# Mutations at the interface of a minibinder with a Lolium exonuclease-domain protein

The starting design was a 63-residue minibinder that lay along the N-terminal strand of its target, a 3'-5' exonuclease domain-containing protein from Lolium. Nothing was assayed, and all structures and effects on binding were model predictions.

Target sequence, possibly a single domain: MHFKTTVTLRASRVERWIRVVKRDFLDRAPIKCMSLDCEFTDPRKGRDNQCAAVLQLSVATENLVFQICSTDEVPQLLKNFLQHKAIRFCCAAVHNDMKMLRSYGIIITSAFDLQKIIPNPTKKHSEYL

Starting binder: ERRLRIRLPPFNLSVDVTIERDGDRVTVTAKPAPSSDVDYDVDVVSFEFDDDGDLTLVFSVSR

Here is the predicted structure of the unmutated complex.
């Protein structure tokens, strides 16, 4: 299986990626769901308290890797996208990811923790992964 | 040199990507992250830098 990943520190490239995935994957989907993750790289050596944040967004086999700590601008389109009530952002560690994004002015409206999915007797969880 | 960790949610897999520049030569390598418990092969199928310096990277994941 092939995964297409865009790596950028440019706000304009992030905006273009968002527009394309909305058009191609989200607008037609009955359930709008994406994966969101943050990566925090060690600053230099060891495990000193470093906040080098990489924001990853994924849908299907499309990935965006936004080097948000290296950008000179966090685009408003990205902030609006993450605040969109109709888009579910699935995270492995929702609280920590939202905490580490707050300094960039990012608020995620519909964030879901994948580990807290409650079983429904008439529904299979595999449909959401 | 630049290092990235990319999560591939459909496989519950993390991939470590290294991007190295040596003059005009660019090398991109990818391998499963050491903390991953997934037994998958990861290969770089292609990469391209556009005129703005942004990277498009295609992985192949197989078992």
């Amino acid at each position: 299986m092939h995964f297409k990943t865009t790596v950028t520190l440019r706000a304009s490239r992030v905006e273009r990626w968002i527009r394309v995935v909305k058009r191609d994957f989200l607008d037609r989907a009955p359930i709008k769901c994406m994966s969101l993750d943050c990566e925090f790289t060690d600053p230099r050596k060891g495990r000193d308290n470093q906040c080098a944040a990489v924001l990853q967004l994924s849908v299907a086999t499309e990935n965006l890797v936004f080097q948000i700590c290296s950008t000179d601008e966090v685009p408003q389109l990205l902030k609006n996208f993450l605040q969109h009530k109709a888009i579910r952002f699935c995270c492995a560690a929702v609280h920590n990811d939202m905490k580490m994004l707050r300094s960039y002015g990012i608020i995620i409206t519909s964030a879901f923790d994948l580990q807290k999915i409650i079983p429904n007797p008439t529904k299979k969880h595999s449909e959401y992964l | 040199e630049r290092r990235l960790r990319i999560r591939l949610p459909p496989f519950n897999l993390s991939v470590d990507v290294t991007i190295e520049r040596d003059g005009d030569r660019v090398t991109v390598t990818a391998k499963p992250a050491p903390s991953s418990d997934v037994d998958y092969d990861v290969d770089v199928v292609s990469f391209e830098f556009d005129d703005d310096g942004d990277l498009t990277l295609v992985f192949s994941v197989s078992r």

In the binder's fifth strand, Leu55, Leu57, Phe59 and Val61 paired through backbone hydrogen bonds with target Val7, Thr5, Phe3 and Met1, respectively. The binder's first strand and the following loop brought Leu8, Pro10 and Phe11 against target Phe3. Below, residues belong to the binder unless assigned to the target, and the baseline is the best design at that point.

## The ends of the paired strand and the nearby loops

Given Asp54Thr and Phe59Leu, the model expected improved binding. Thr54 kept the hydrogen bond to target Thr8, while Leu59 kept its backbone bond to target Phe3 but lost its packing there. Asp50 and Asp52 gained salt bridges to target Arg13, perhaps because a competing negative charge was gone. Neither mutation was isolated, and both entered the baseline.

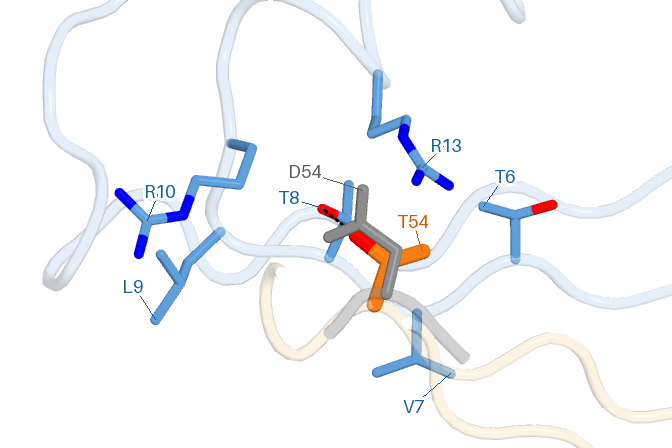
Asp54Thr is shown near target Thr8, Arg10 and Arg13, with the old side chain gray, the new one orange and target residues blue. The close-ups each come from a single predicted structure, whose polar contacts are dashed; only those that persist from model to model count as bonds in the text.

Computationally, the mutant carrying Asp50Pro and Val61Met bound less favorably than the baseline. In the fourth strand, Pro50 still touched target Arg13 but could not form the salt bridge, a plausible cost. Met61 kept valine's contacts, although Pro10 lost contact with target Phe3.

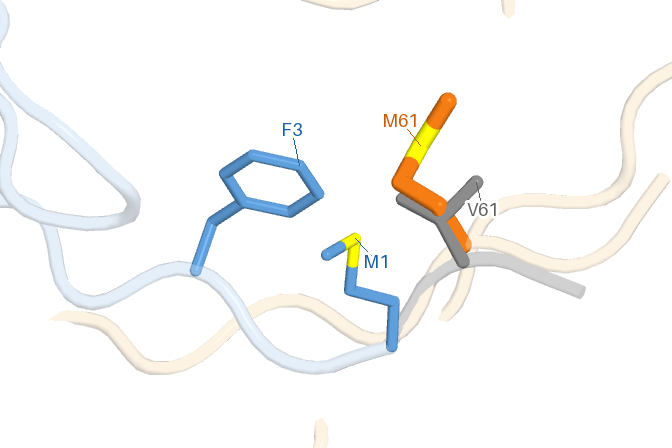
Val61Met is shown beside target Met1 and Phe3.

The Thr54Met mutant was predicted to engage the target less strongly than the baseline did. Methionine rested against target Thr6 and Arg13 but gave up the hydrogen bond and packing with target Thr8, suggesting that a small polar group suited this site better than added bulk.

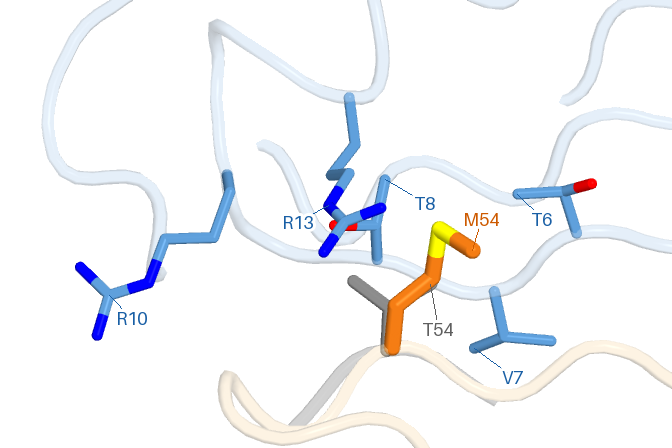
Thr54Met is shown near target Thr6, Thr8 and Arg13.

With Phe11Leu, predicted binding improved. In the loop, leucine touched target Met1 and Phe3 as phenylalanine had, and Arg7 gained packing against target Asp37. The smaller aliphatic side chain may have fitted more easily beside the target's aromatic ring. The mutation was carried forward.

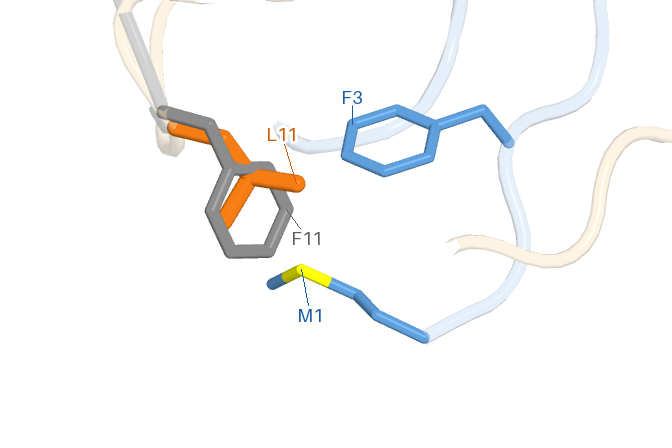
Phe11Leu is shown beside target Met1 and Phe3.

The next mutant combined Asp52Glu and Val61Asn, and its computed affinity worsened. The longer Glu52 lost the loop's salt bridge to target Arg13 and only grazed target Arg10. Asn61 added a hydrogen bond to the backbone of target Met1 but no longer packed against target Phe3. Losses at either end could have been responsible.

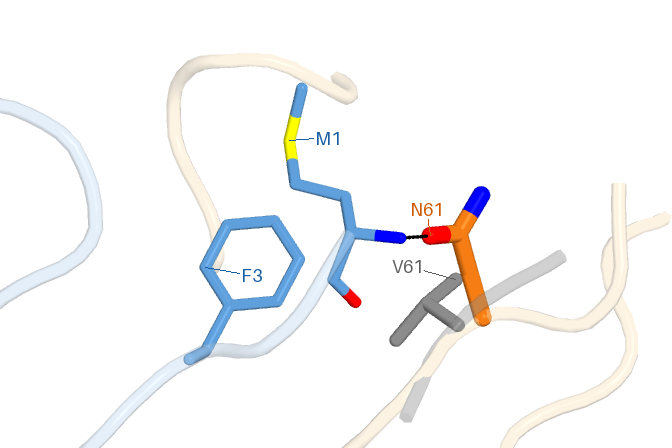
Val61Asn is shown beside target Met1 and Phe3.

Given Glu1Pro and Pro10Leu, the model expected stronger binding. Position 1 had no stable target contact before or after. Leu10 reached target Met1 as well as Phe3, whereas proline had touched only the latter, and Leu11 ceded its contact with target Met1. Wider hydrophobic coverage by Leu10 was a plausible explanation, although it was not tested alone. Both mutations joined the baseline.

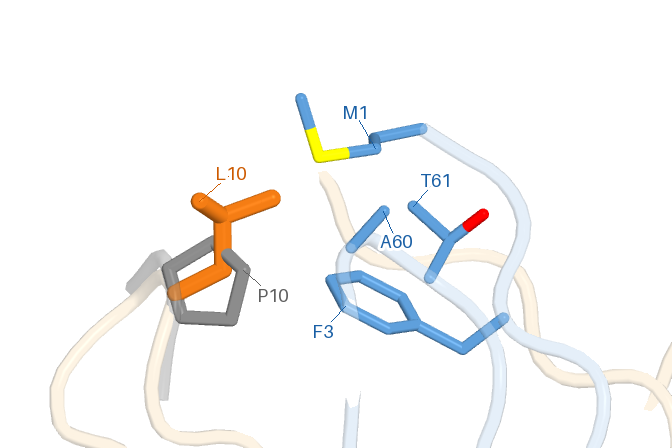
Pro10Leu is shown with target Met1, Phe3, Ala60 and Thr61.

## The flanks of the paired strand and the outer surface

Computationally, the binder carrying Val58Thr bound comparably to the baseline. Valine had leaned on target His2, whereas the similarly shaped but more polar threonine only brushed that part of the target. This packing apparently contributed little, and Val58 stayed.

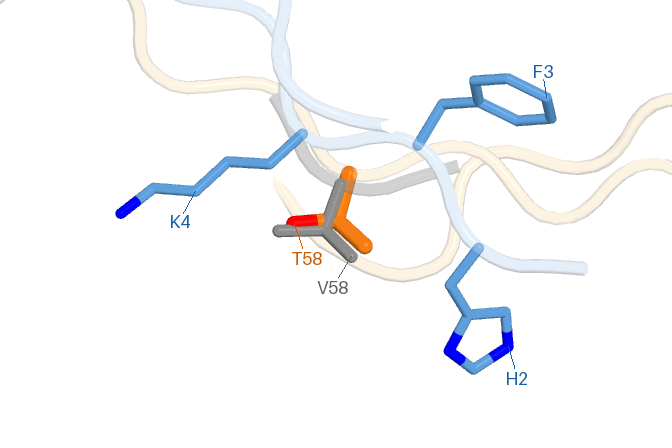
Val58Thr is shown beside target His2, Phe3 and Lys4.

The mutant with Asn12Asp and Val58Thr was predicted to engage the target about as strongly as the baseline did. Position 12, in the second strand, had no lasting target contact with or without the charge, and Thr58 again made only glancing contact.

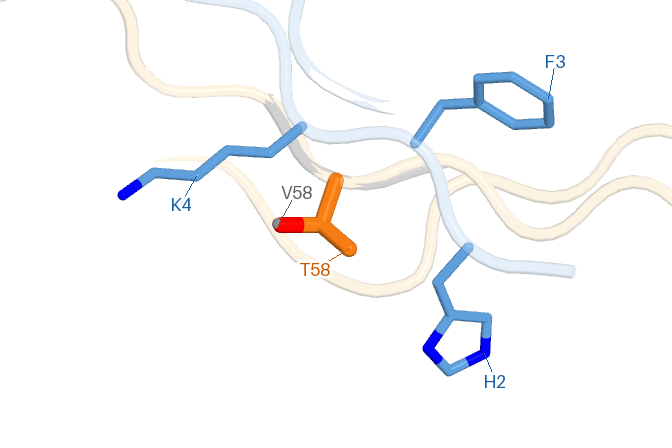
Val58Thr from the double mutant is shown with target His2, Phe3 and Lys4.

With Asp41Ser, modelled binding held steady. Neither side chain at this fourth-strand position touched the target consistently, so removing the charge broke no evident interaction.

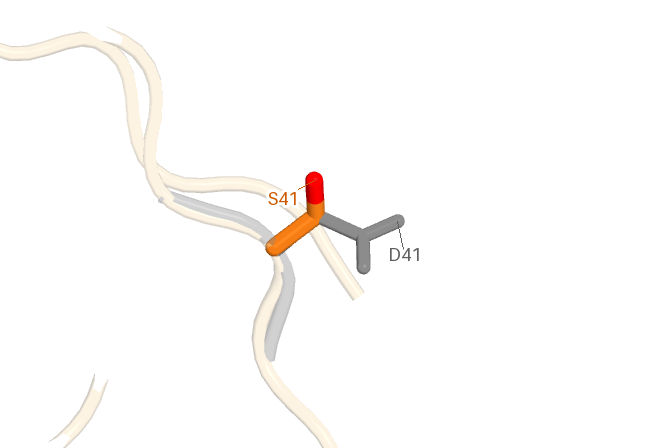
Asp41Ser is shown with no target residue near enough to draw.

Ile6Val was tried next, and predicted affinity was maintained. Although one carbon smaller, valine preserved the first strand's contact with target Thr5, and both residues have the beta-branched shape that suits strands.

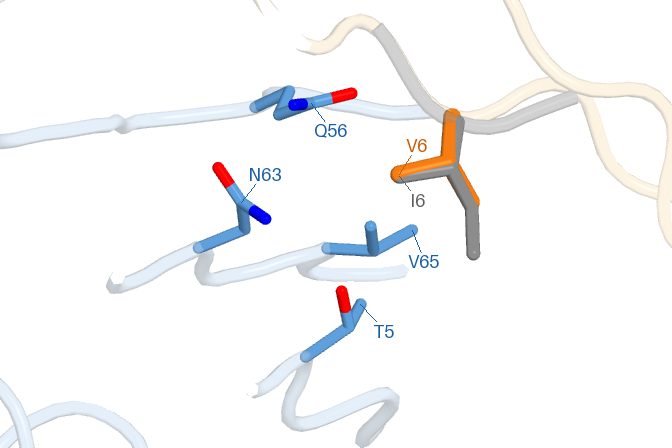
Ile6Val is shown with target Thr5, Gln56, Asn63 and Val65.

Given Lys31Arg and Val45Glu, the model expected essentially unaltered binding. Neither residue at position 31, in the third strand, engaged the target steadily. In the fourth strand, Glu45 exchanged packing against target His2 for a hydrogen bond to it, apparently an even trade.

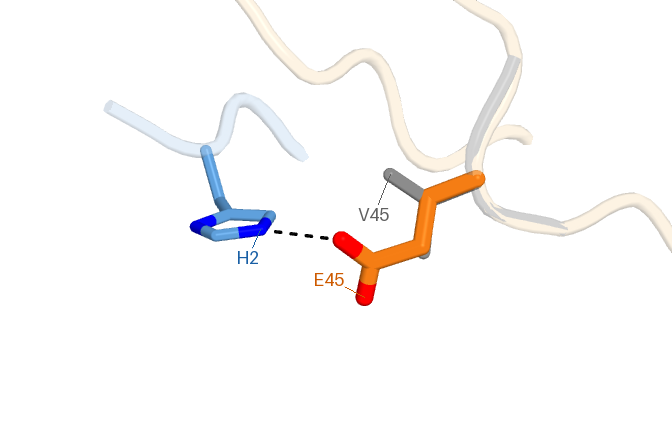
Val45Glu is shown beside target His2.

Computationally, the mutant carrying Ile6Val and Leu57Met bound much like the baseline. Val6 touched target Val65 as well as Thr5, and Met57 added packing to its backbone bond with target Thr5. The contacts did not explain why these additions brought no gain.

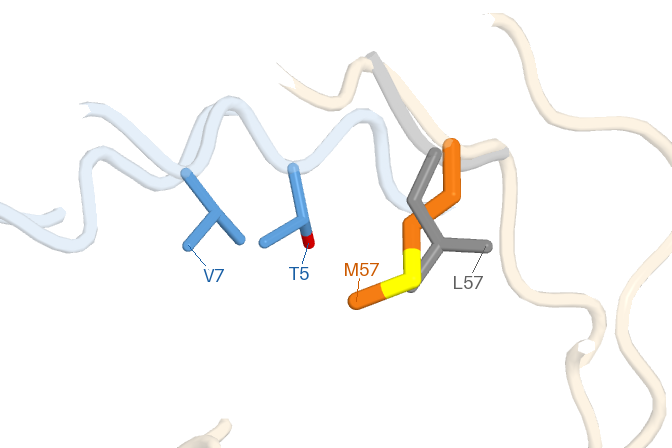
Leu57Met is shown beside target Thr5 and Val7.

The single Val45Glu mutant was modelled as engaging the target about as strongly as the baseline did. A hydrogen bond again replaced packing at target His2, its benefit possibly offset by the cost of stripping water from the carboxylate.

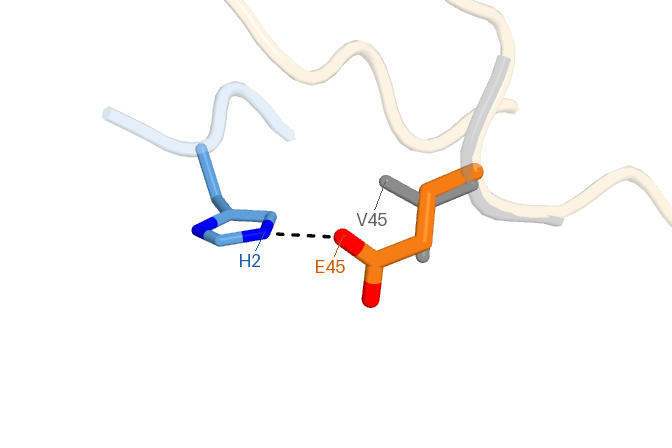
The single Val45Glu mutation is shown with target His2.

With Asp41Ser and Val45Glu together, predicted binding held steady. Ser41 remained out of stable contact, and this time Glu45 lay against target His2 without the hydrogen bond, suggesting that the bond was dispensable. None of these neutral mutations was adopted.

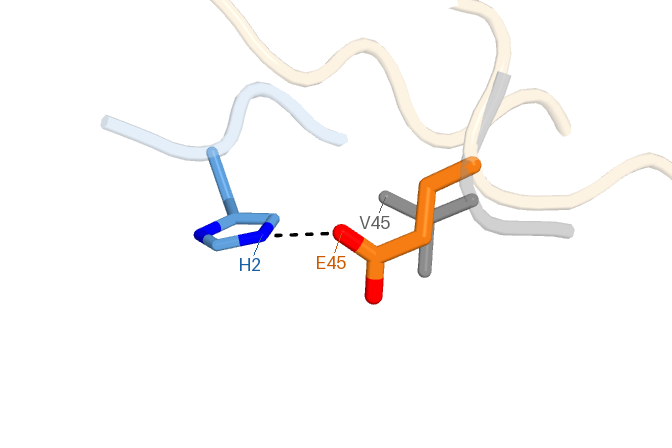
Val45Glu from this double mutant is shown near target His2.

## The first strand, its loop and the paired strand

Arg7Asn and Leu11Ser were introduced together, and computed affinity worsened. Asn7 kept the backbone hydrogen bond to target Gln56 and replaced packing against target Asp37 with a hydrogen bond. The small, polar Ser11 scarcely reached target Phe3, which leucine had covered. Lost hydrophobic contact was a plausible cause, although the two mutations were not separated.

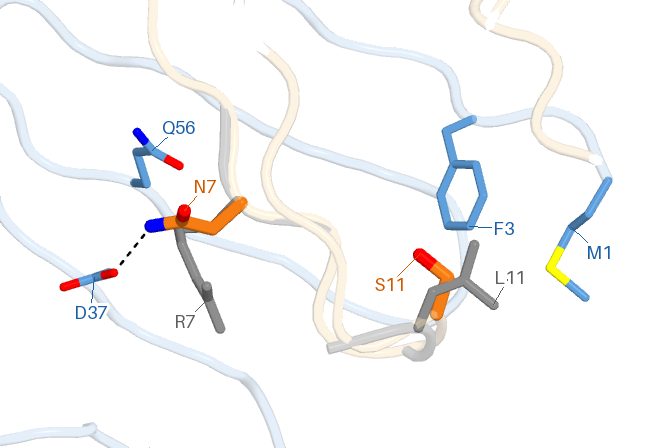
Arg7Asn and Leu11Ser are shown with target Met1, Phe3, Asp37 and Gln56.

Given Ile6Val and Val45Glu, the model expected about the same binding as the baseline. Val6 and Glu45 retained packing against target Thr5 and His2, respectively, consistent with their neutral effects alone. The baseline was kept.

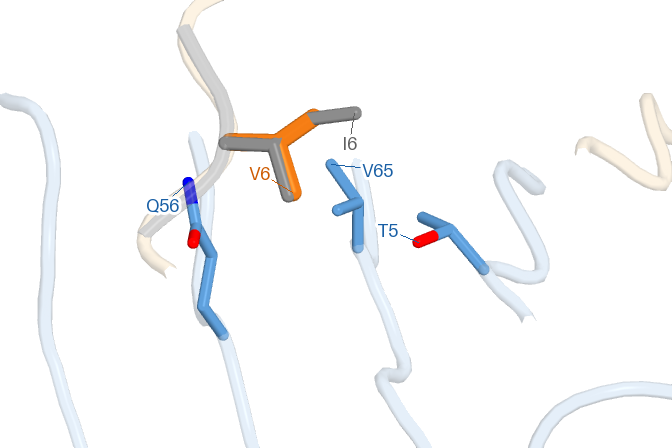
Ile6Val is shown with target Thr5, Gln56 and Val65.

Computationally, the mutant carrying Thr54Tyr and Val61Met bound far less favorably than the baseline, and it adopted a different pose. Tyr54 lost the hydrogen bond to target Thr8 and lay against target Leu9 and Arg10, while the backbone partner of position 61 shifted from target Met1 to Phe3. Because Met61 had previously preserved that pairing, the bulky tyrosine may have driven the shift, though a joint effect remained possible.

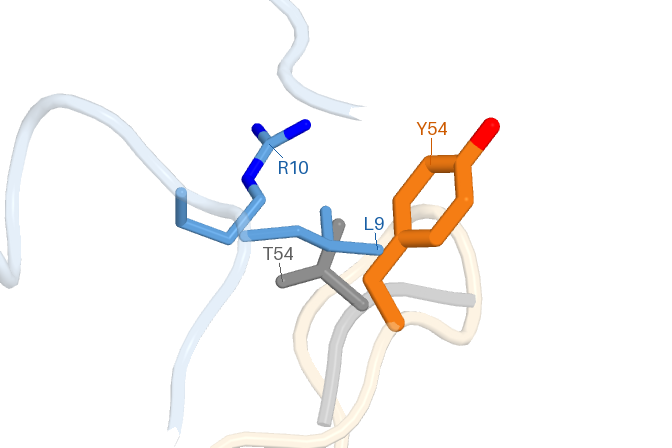
Thr54Tyr is shown near target Leu9 and Arg10, with the old binder superimposed on the new pose.

The mutant with Leu8Gly and Ser60Asp was predicted to engage the target less strongly than the baseline did. Where serine had made only marginal contact, Asp60 hydrogen-bonded to the backbone of target Met1 and rested against target His2. Gly8, however, lost contact with target Phe3, and Leu10 lost both target Met1 and Phe3. Removing the leucine side chain may have loosened the hydrophobic cluster by more than the new contacts could repay.

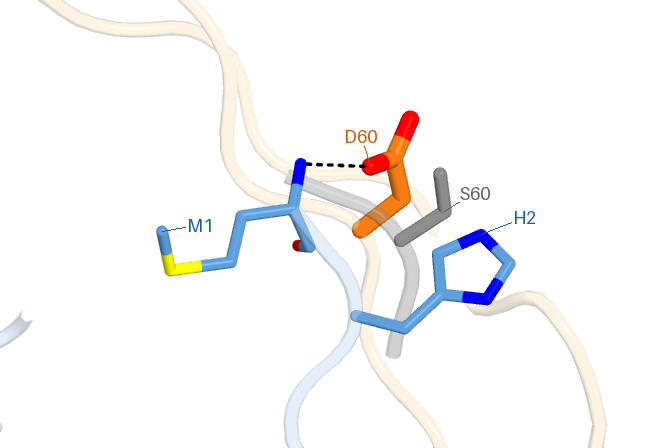
Ser60Asp is shown beside target Met1 and His2.

## The interface as a whole

The best design carried Glu1Pro, Pro10Leu, Phe11Leu, Asp54Thr and Phe59Leu. Its predicted binding was far better than that of the starting design, and its interface was modelled with confidence.

Final binder: PRRLRIRLPLLNLSVDVTIERDGDRVTVTAKPAPSSDVDYDVDVVSFEFDDDGTLTLVLSVSR

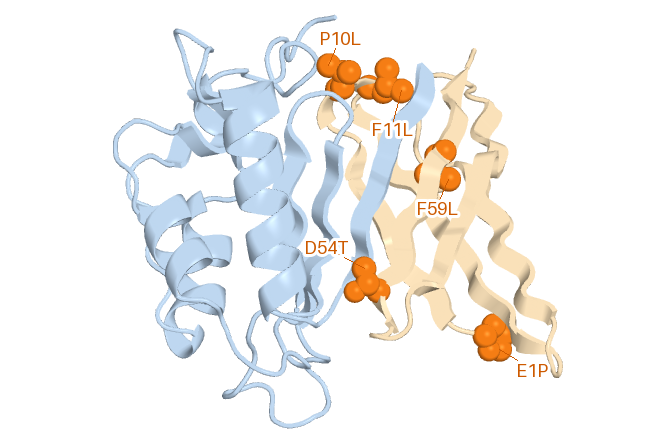
The final complex is shown with the target pale blue, the binder pale orange and side chains that differ from the start as orange spheres.

The predictions favored a binder that paired its backbone at positions 55, 57, 59 and 61 with the target's N-terminal strand and secured both ends of that pairing. At the hydrophobic end, around target Met1 and Phe3, they favored aliphatic side chains: leucines at 8, 10 and 11, and valine at 61. At the polar end, they favored aspartates at 50 and 52 for salt bridges to target Arg13, and a small hydrogen-bonding residue such as threonine at 54 for target Thr8.

Positions 6, 12, 31, 41, 45, 57 and 58 tolerated the substitutions tried without gaining from them. The predictions argued against bulky residues at 54 and, on the evidence of double mutants only, against breaking either salt bridge or placing glycine or small polar residues in the cluster around target Phe3.